This nanobody design sits against a histidine phosphatase family protein from the Terrabacteria group, mostly touching its loops.

Target sequence: MLNLMVMRHGKSDWDAESSDDHSRPLNTRGKQSAERMGVVLRELGLIPELVVSSTALRARSTAELARISGGWDSRLVLDEDLYGASVRETLAVAAHHGGSASRIMLVGHQPTWGMVIAHLTGSHAEMRTATVADIEVHAESWDDVGQSRGALVSLLQARTFMHGTE

Starting nanobody: QVQLQESGGGLVQAGGSLRLSCAASGSTSSILRIGWYRQAPGKEREFVAGIIDGDDTAYADSVKGRFTISRDNDTVYLQMNSLKPEDTAVYYCAAVAYLPRNRGKSTQYWGQGTQVTVSS

Co-folded model of the target and the binder:
Amino acid sequence: MLNLMVMRHGKSDWDAESSDDHSRPLNTRGKQSAERMGVVLRELGLIPELVVSSTALRARSTAELARISGGWDSRLVLDEDLYGASVRETLAVAAHHGGSASRIMLVGHQPTWGMVIAHLTGSHAEMRTATVADIEVHAESWDDVGQSRGALVSLLQARTFMHGTE
Amino acid sequence: QVQLQESGGGLVQAGGSLRLSCAASGSTSSILRIGWYRQAPGKEREFVAGIIDGDDTAYADSVKGRFTISRDNDTVYLQMNSLKPEDTAVYYCAAVAYLPRNRGKSTQYWGQGTQVTVSS
């Protein structure tokens, strides 16, 4: 059994001054949500061994803030293939990086994150910003994740863990 | 390549309503955000409302509570209620989309604009 976690980046705003979507930053709520979810995942015992993040600034910042705030000892790598990825490309990224890890997290974007959950589990999950889904994949190796099925173990929405801050 | 076509502009009395439409065509699956700007004579173009990351909405403070942005497939709507003379402007649909074959880069596309005139 392998655990694939997917986390949607935190909230950002419209950037009227730039057409460069890749560099659009988190807003204040997005930063706070990422930090809170980092702590929540540590407290729940759900720290991934490896975090693979989209190179987009908002995704990378989400991963960095969560890891720092939660005190995770995870390796963090960036993979540009997660920016604008299909389901197939997302699972290929997991297969490429997963190695011997039993729990990995991918940080990226909608609509793909919801589609990955539906593909693996048949569930329709509301992937709001900073949401973390934990999927138990019924496979022995990350190399097989693209042909595997799984179960949605938990869906952790940032709003659930924020009192009056968002 | 993305093409944007606005419609729905016109003349309306203060307090009235208009609904603008922006039909997107071409490589619409590459759209990262889409929304509306406006430009009044002699003023700089300003953001009005938009849809980002596929599902999140944003509004300028000056229109919040009066304007509602929504989407149906490749058409984006701006419902403008409680219109004021200060809302008089050319309204432009704008989208940011990936370049084909280079997802790390994006560019902005514009419609030709539709005139909204609010008489006092």

Residues are numbered sequentially along each chain, without an antibody scheme. The binder's Arg33, Tyr37, Phe47 and Ile52 gather around target Trp14. In CDR2, Asp53 pairs with target Arg24 and Arg58, Asp55 with target Arg8, and Asp56 with target Lys11. CDR3 reaches target Ser19, Asp21 and Tyr83.

All structures and outcomes here are computed, not measured. Each round edits the reference, meaning the best design so far.

## Round 1

Problem: What does Tyr98→Arg + Gln108→Val do in CDR3?

Solution: The design ranks worse. Tyr98 packs against target Tyr83 and Gly84, whereas arginine finds no steady partner. Position 108 only grazes the target either way, so the lost aromatic packing is the likelier cause.

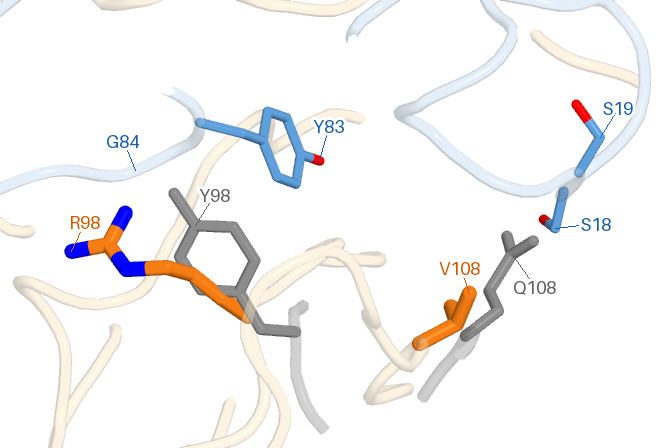
Tyr98→Arg + Gln108→Val near target Ser18, Ser19, Tyr83 and Gly84, with old side chains gray, new ones orange and target residues blue. Dashes in these pictures mark polar contacts in a single prediction; the discussion ignores those that don't recur across predictions.

## Round 2

Problem: How does Leu32→Ile + Tyr98→Trp compare?

Solution: It ranks about the same, and the reference stays. Ile32 in CDR1 still rests on target Asp21, and Trp98 on target Tyr83 and Gly84. Similar chemistry appears to do a similar job.

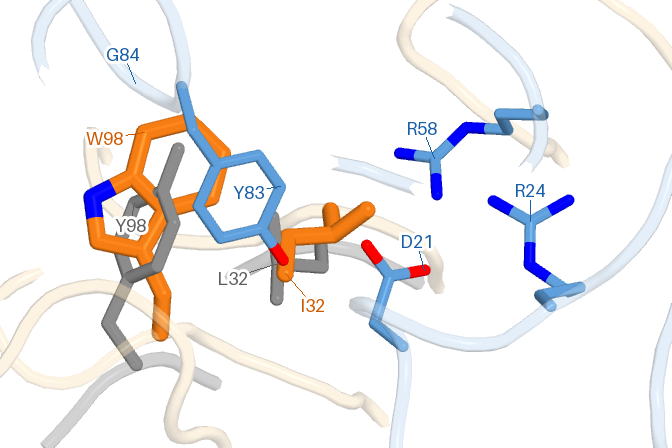
Leu32→Ile + Tyr98→Trp near target Asp21, Tyr83 and Gly84.

## Round 3

Problem: What happens with Ile51→Met + Asp55→Lys in CDR2?

Solution: Predicted affinity decreases sharply, and no reliable binding mode emerges. Lysine puts a positive charge where Asp55 paired with target Arg8, so repulsion is plausible, though Met51 may contribute.

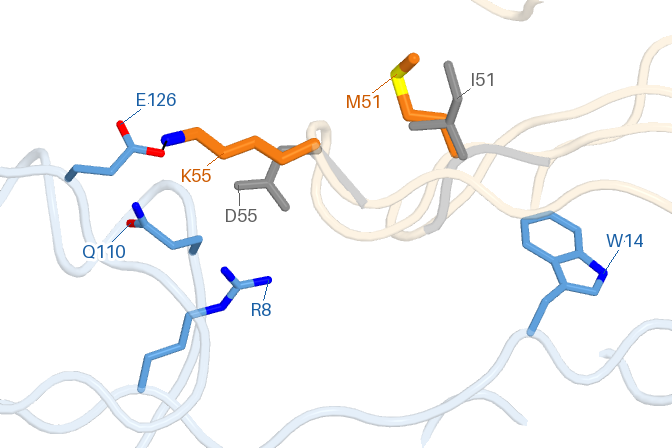
Ile51→Met + Asp55→Lys near target Arg8 and Trp14.

## Round 4

Problem: Where does Leu32→Asn + Gly54→Tyr rank?

Solution: It ranks better and becomes the reference. Gly54 had no lasting contact, but tyrosine lays its ring against target Gln110 and Pro111. Asn32 loosens the contact with target Asp21, while binder Thr57 gains a backbone hydrogen bond to target Lys11. The new ring packing may explain the gain, but neither edit is tested alone.

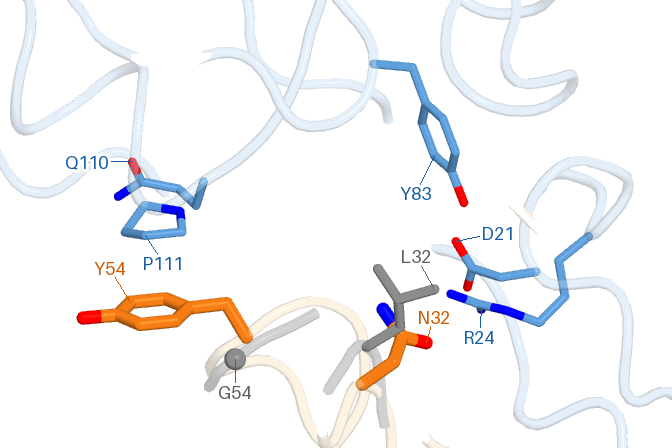
Leu32→Asn + Gly54→Tyr near target Asp21, Arg24, Gln110 and Pro111.

## Round 5

Problem: How does CDR2 respond to Ile51→Lys + Asp56→Val?

Solution: The result ranks far worse. Valine cannot keep Asp56's salt bridge to target Lys11, and binder Thr57 loses its bond to that lysine too. Lys51, like isoleucine, only brushes target Trp14, but its charge could also disturb the loop.

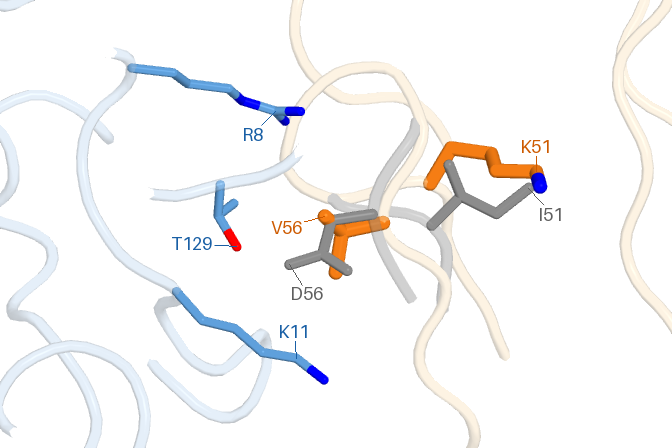
Ile51→Lys + Asp56→Val near target Arg8, Lys11 and Thr129.

## Round 6

Problem: What follows from Tyr54→Arg + Gly104→Pro?

Solution: There is a large decrease in predicted affinity. Arg54 keeps target Pro111 but loses Gln110. In CDR3, Pro104 touches target His22 but gives up glycine's backbone hydrogen bond with target Asp21, possibly because proline has no amide hydrogen to donate.

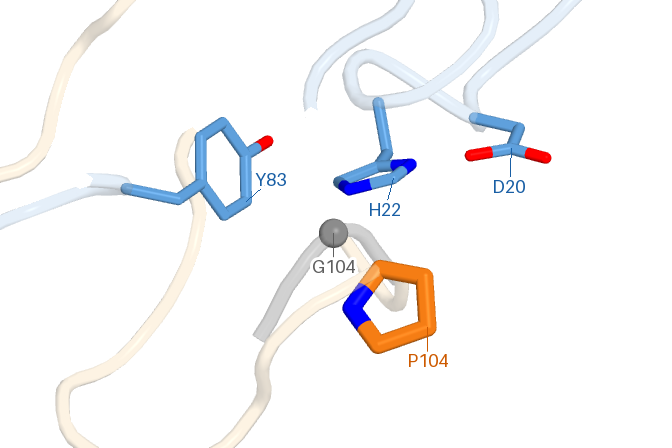
Gly104→Pro near target Asp20, His22 and Tyr83.

## Round 7

Problem: What is the effect of Arg33→Pro + Asp55→Asn?

Solution: This pair ranks far worse, with no dependable placement on the target. It removes an arginine that lay against target Trp14 and Arg24 and bonded to the target's Ser18 backbone. It also neutralizes the partner of target Arg8. Either loss could matter.

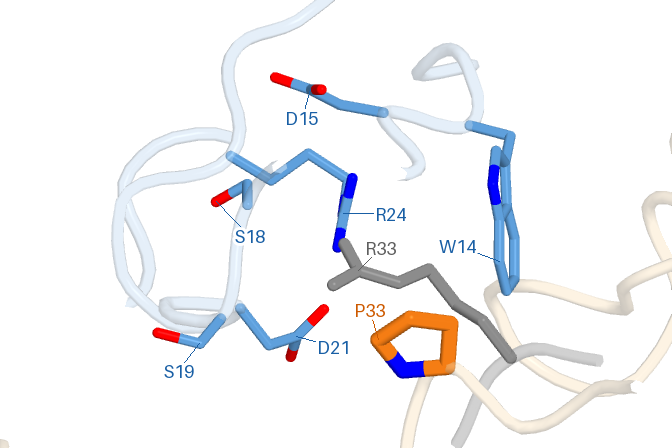
Arg33→Pro near target Trp14, Ser18 and Arg24.

## Round 8

Problem: How does Val96→Ile + Gly104→Arg fare in CDR3?

Solution: Predicted affinity increases, and both edits carry forward. Val96 has no steady contact in the reference, while the longer isoleucine reaches target Trp14. Arg104 packs against and hydrogen-bonds to target His22, and forms a salt bridge with target Glu80. Both seem to fill unused space.

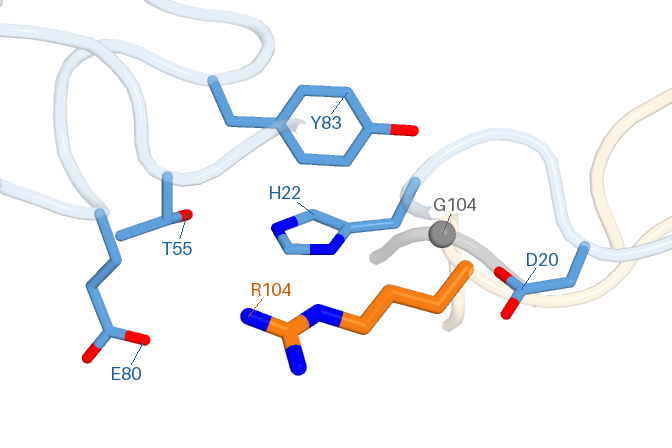
Gly104→Arg near target His22, Glu80 and Tyr83.

## Round 9

Problem: What about Arg33→Pro + Tyr54→Trp?

Solution: It ranks far worse. Trp54 keeps tyrosine's partners, and Pro33 still touches target Trp14. However, arginine's bond to that residue's backbone disappears, as does binder Asp53's salt bridge to target Arg24. Both Pro33 designs fall steeply, which casts suspicion on the proline.

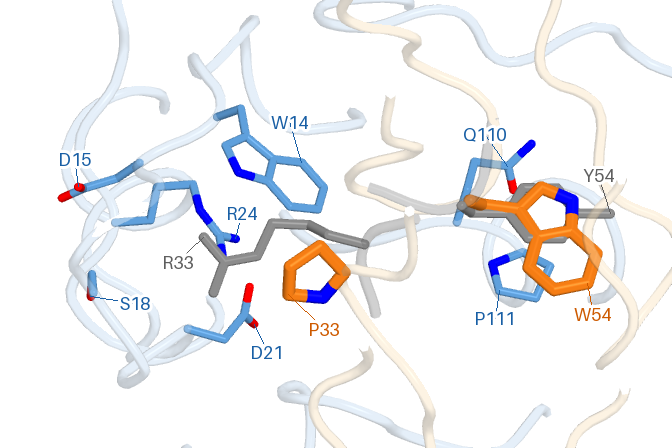
Arg33→Pro + Tyr54→Trp near target Trp14, Arg24, Gln110 and Pro111.

## Round 10

Problem: What does Tyr98→Phe + Ser106→Thr change?

Solution: The design ranks better and takes over as the reference. The ring at 98, by now resting on target Asp21, stays there without its hydroxyl. Thr106 keeps serine's bond to the target's Ser19 backbone and adds one between the backbones. Binder Arg33 also pairs with target Asp21, and binder Ile96 reaches target Ala16, suggesting a snugger fit.

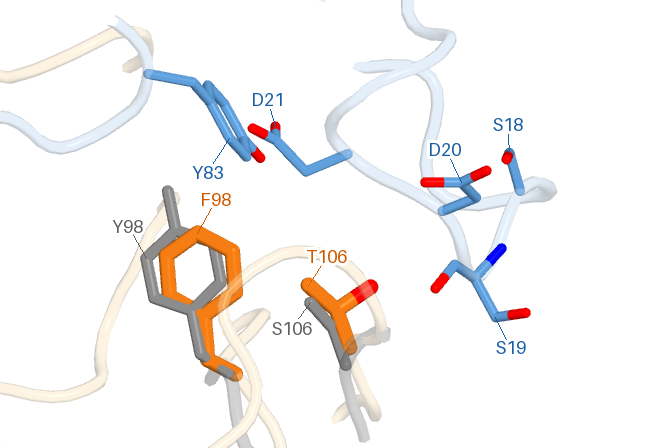
Tyr98→Phe + Ser106→Thr near target Ser19, Asp21 and Tyr83.

## Round 11

Problem: How do Thr57→Leu + Arg103→Lys affect the design?

Solution: Predicted affinity is essentially unchanged, so neither edit is kept. Position 57 still holds target Lys11, and position 103 target Tyr83, through the binder's backbone. That may explain the tolerance, even though Arg103's side-chain bond to target Tyr83 is lost.

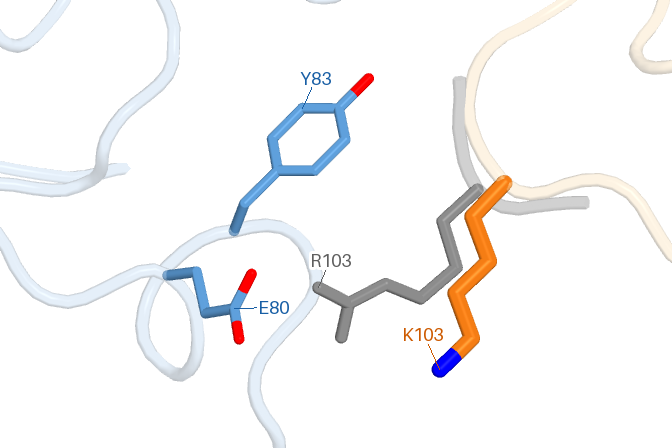
Arg103→Lys near target Glu80 and Tyr83.

## Round 12

Problem: What comes of Ile96→Leu + Lys105→Leu?

Solution: Predicted affinity decreases. Leu96 leaves target Trp14 and Ala16 and merely skims target Ser19, so branching may matter as much as size. Position 105 loses its faint contact with target Ser19 and Asp20.

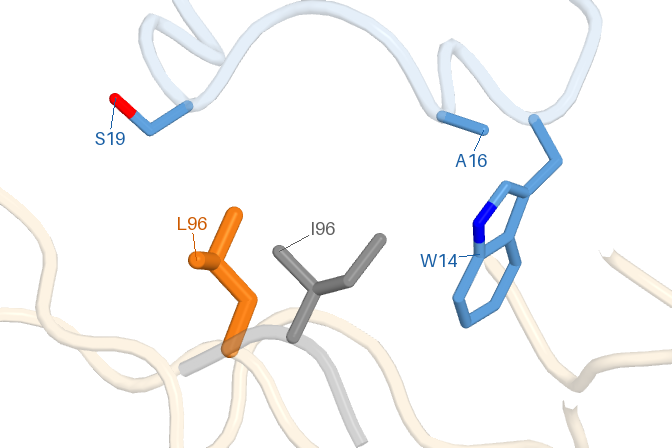
Ile96→Leu near target Trp14, Ala16 and Ser19.

## Round 13

Problem: Where does Tyr54→Leu + Asp56→Glu land?

Solution: It ranks worse. Leu54 keeps the same partners without a flat ring. The longer Glu56 abandons target Lys11 for a salt bridge with target Arg128 and hydrogen bonds to target Thr129. These new bonds apparently do not compensate for the other changes.

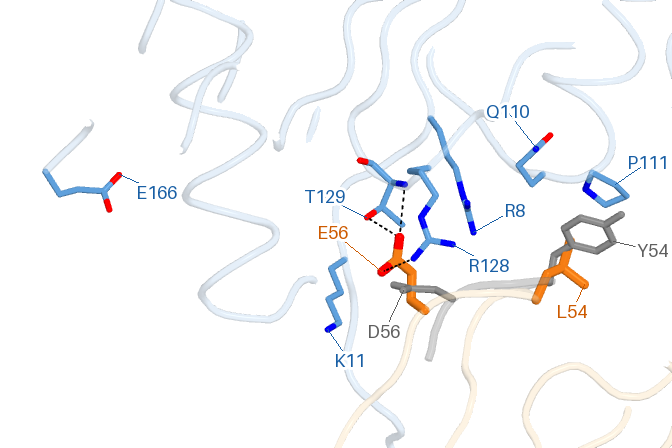
Tyr54→Leu + Asp56→Glu near target Lys11, Gln110, Pro111, Arg128 and Thr129.

## Round 14

Problem: What does Ile34→Trp + Asp53→Gln do?

Solution: Predicted affinity decreases steeply. Asp53 hydrogen-bonds to target Arg8 and Ser12 and pairs with target Arg24 and Arg58. Neutral glutamine loses all of this and lies against target Gln110 and Pro111 as the binder shifts. Trp34 hardly meets the target, although its bulk could contribute to the shift.

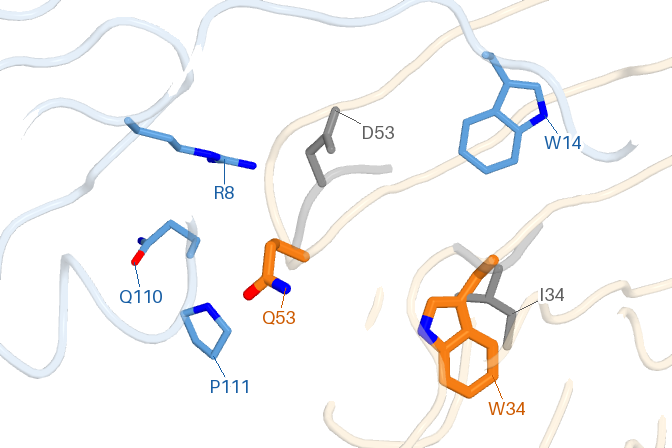
Ile34→Trp + Asp53→Gln near target Arg8, Trp14, Gln110 and Pro111, with the old binder laid onto the new pose.

## Round 15

Problem: How does Asn32→His + Arg104→Lys compare?

Solution: It ranks far worse. His32 gains a hydrogen bond to target Asp21, and Lys104 a salt bridge to target Glu80, which Arg104 no longer makes in the reference. But position 104 loses its packing on target His22 and its backbone bond with target Asp21. The contacts only partly explain so large a drop.

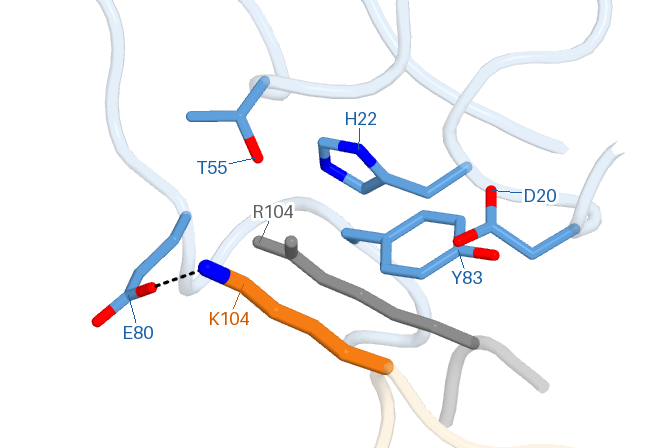
Arg104→Lys near target His22, Glu80 and Tyr83.

## Round 16

Problem: What happens with Tyr54→Ile + Arg103→Val?

Solution: The pair ranks worse. Ile54 still meets target Gln110 and Pro111, but Val103 loses the hydrogen bonds to target Tyr83. Since lysine keeps the backbone bond, valine's short, branched shape may be displacing the loop.

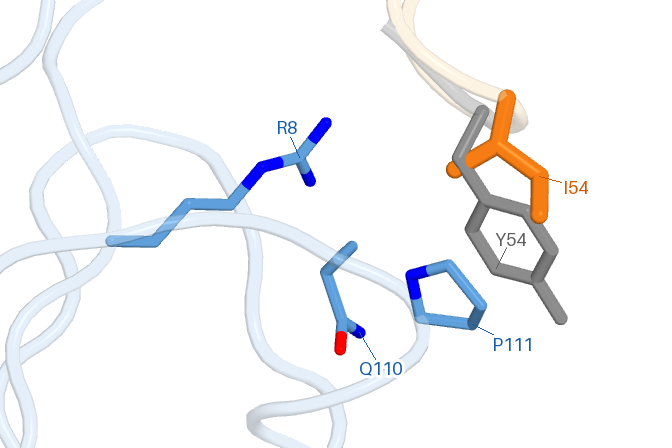
Tyr54→Ile near target Arg8, Gln110 and Pro111.

## What this target wants

The best design comes from round 10 and carries Leu32→Asn + Gly54→Tyr + Val96→Ile + Tyr98→Phe + Gly104→Arg + Ser106→Thr. It ranks far better than the start, with a confidently predicted interface.

Final nanobody: QVQLQESGGGLVQAGGSLRLSCAASGSTSSINRIGWYRQAPGKEREFVAGIIDYDDTAYADSVKGRFTISRDNDTVYLQMNSLKPEDTAVYYCAAIAFLPRNRRKTTQYWGQGTQVTVSS

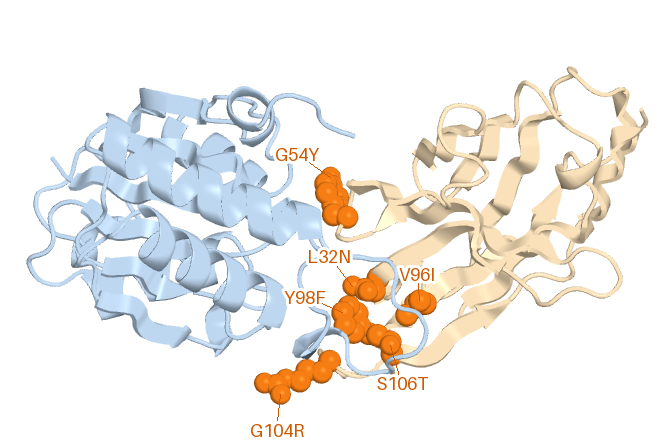
The final complex, with the target pale blue, the binder pale orange and side chains that differ from the start as orange spheres.

Because edits come in pairs, preferences at single positions are inferences. The predictions favor surrounding target Trp14 with the binder's Arg33, Tyr37, Phe47, Ile52 and Ile96. They favor aspartates at binder positions 53, 55 and 56, facing the target's Arg8, Lys11, Arg24 and Arg58, and a tyrosine at 54 against target Gln110 and Pro111.

In CDR3, they favor an aromatic ring at 98, a long basic side chain at 103, arginine at 104 beside target His22, and threonine at 106 beside target Ser19. They disfavor proline at 33 or 104, leucine at 96, and above all neutralizing or reversing the CDR2 negative charges.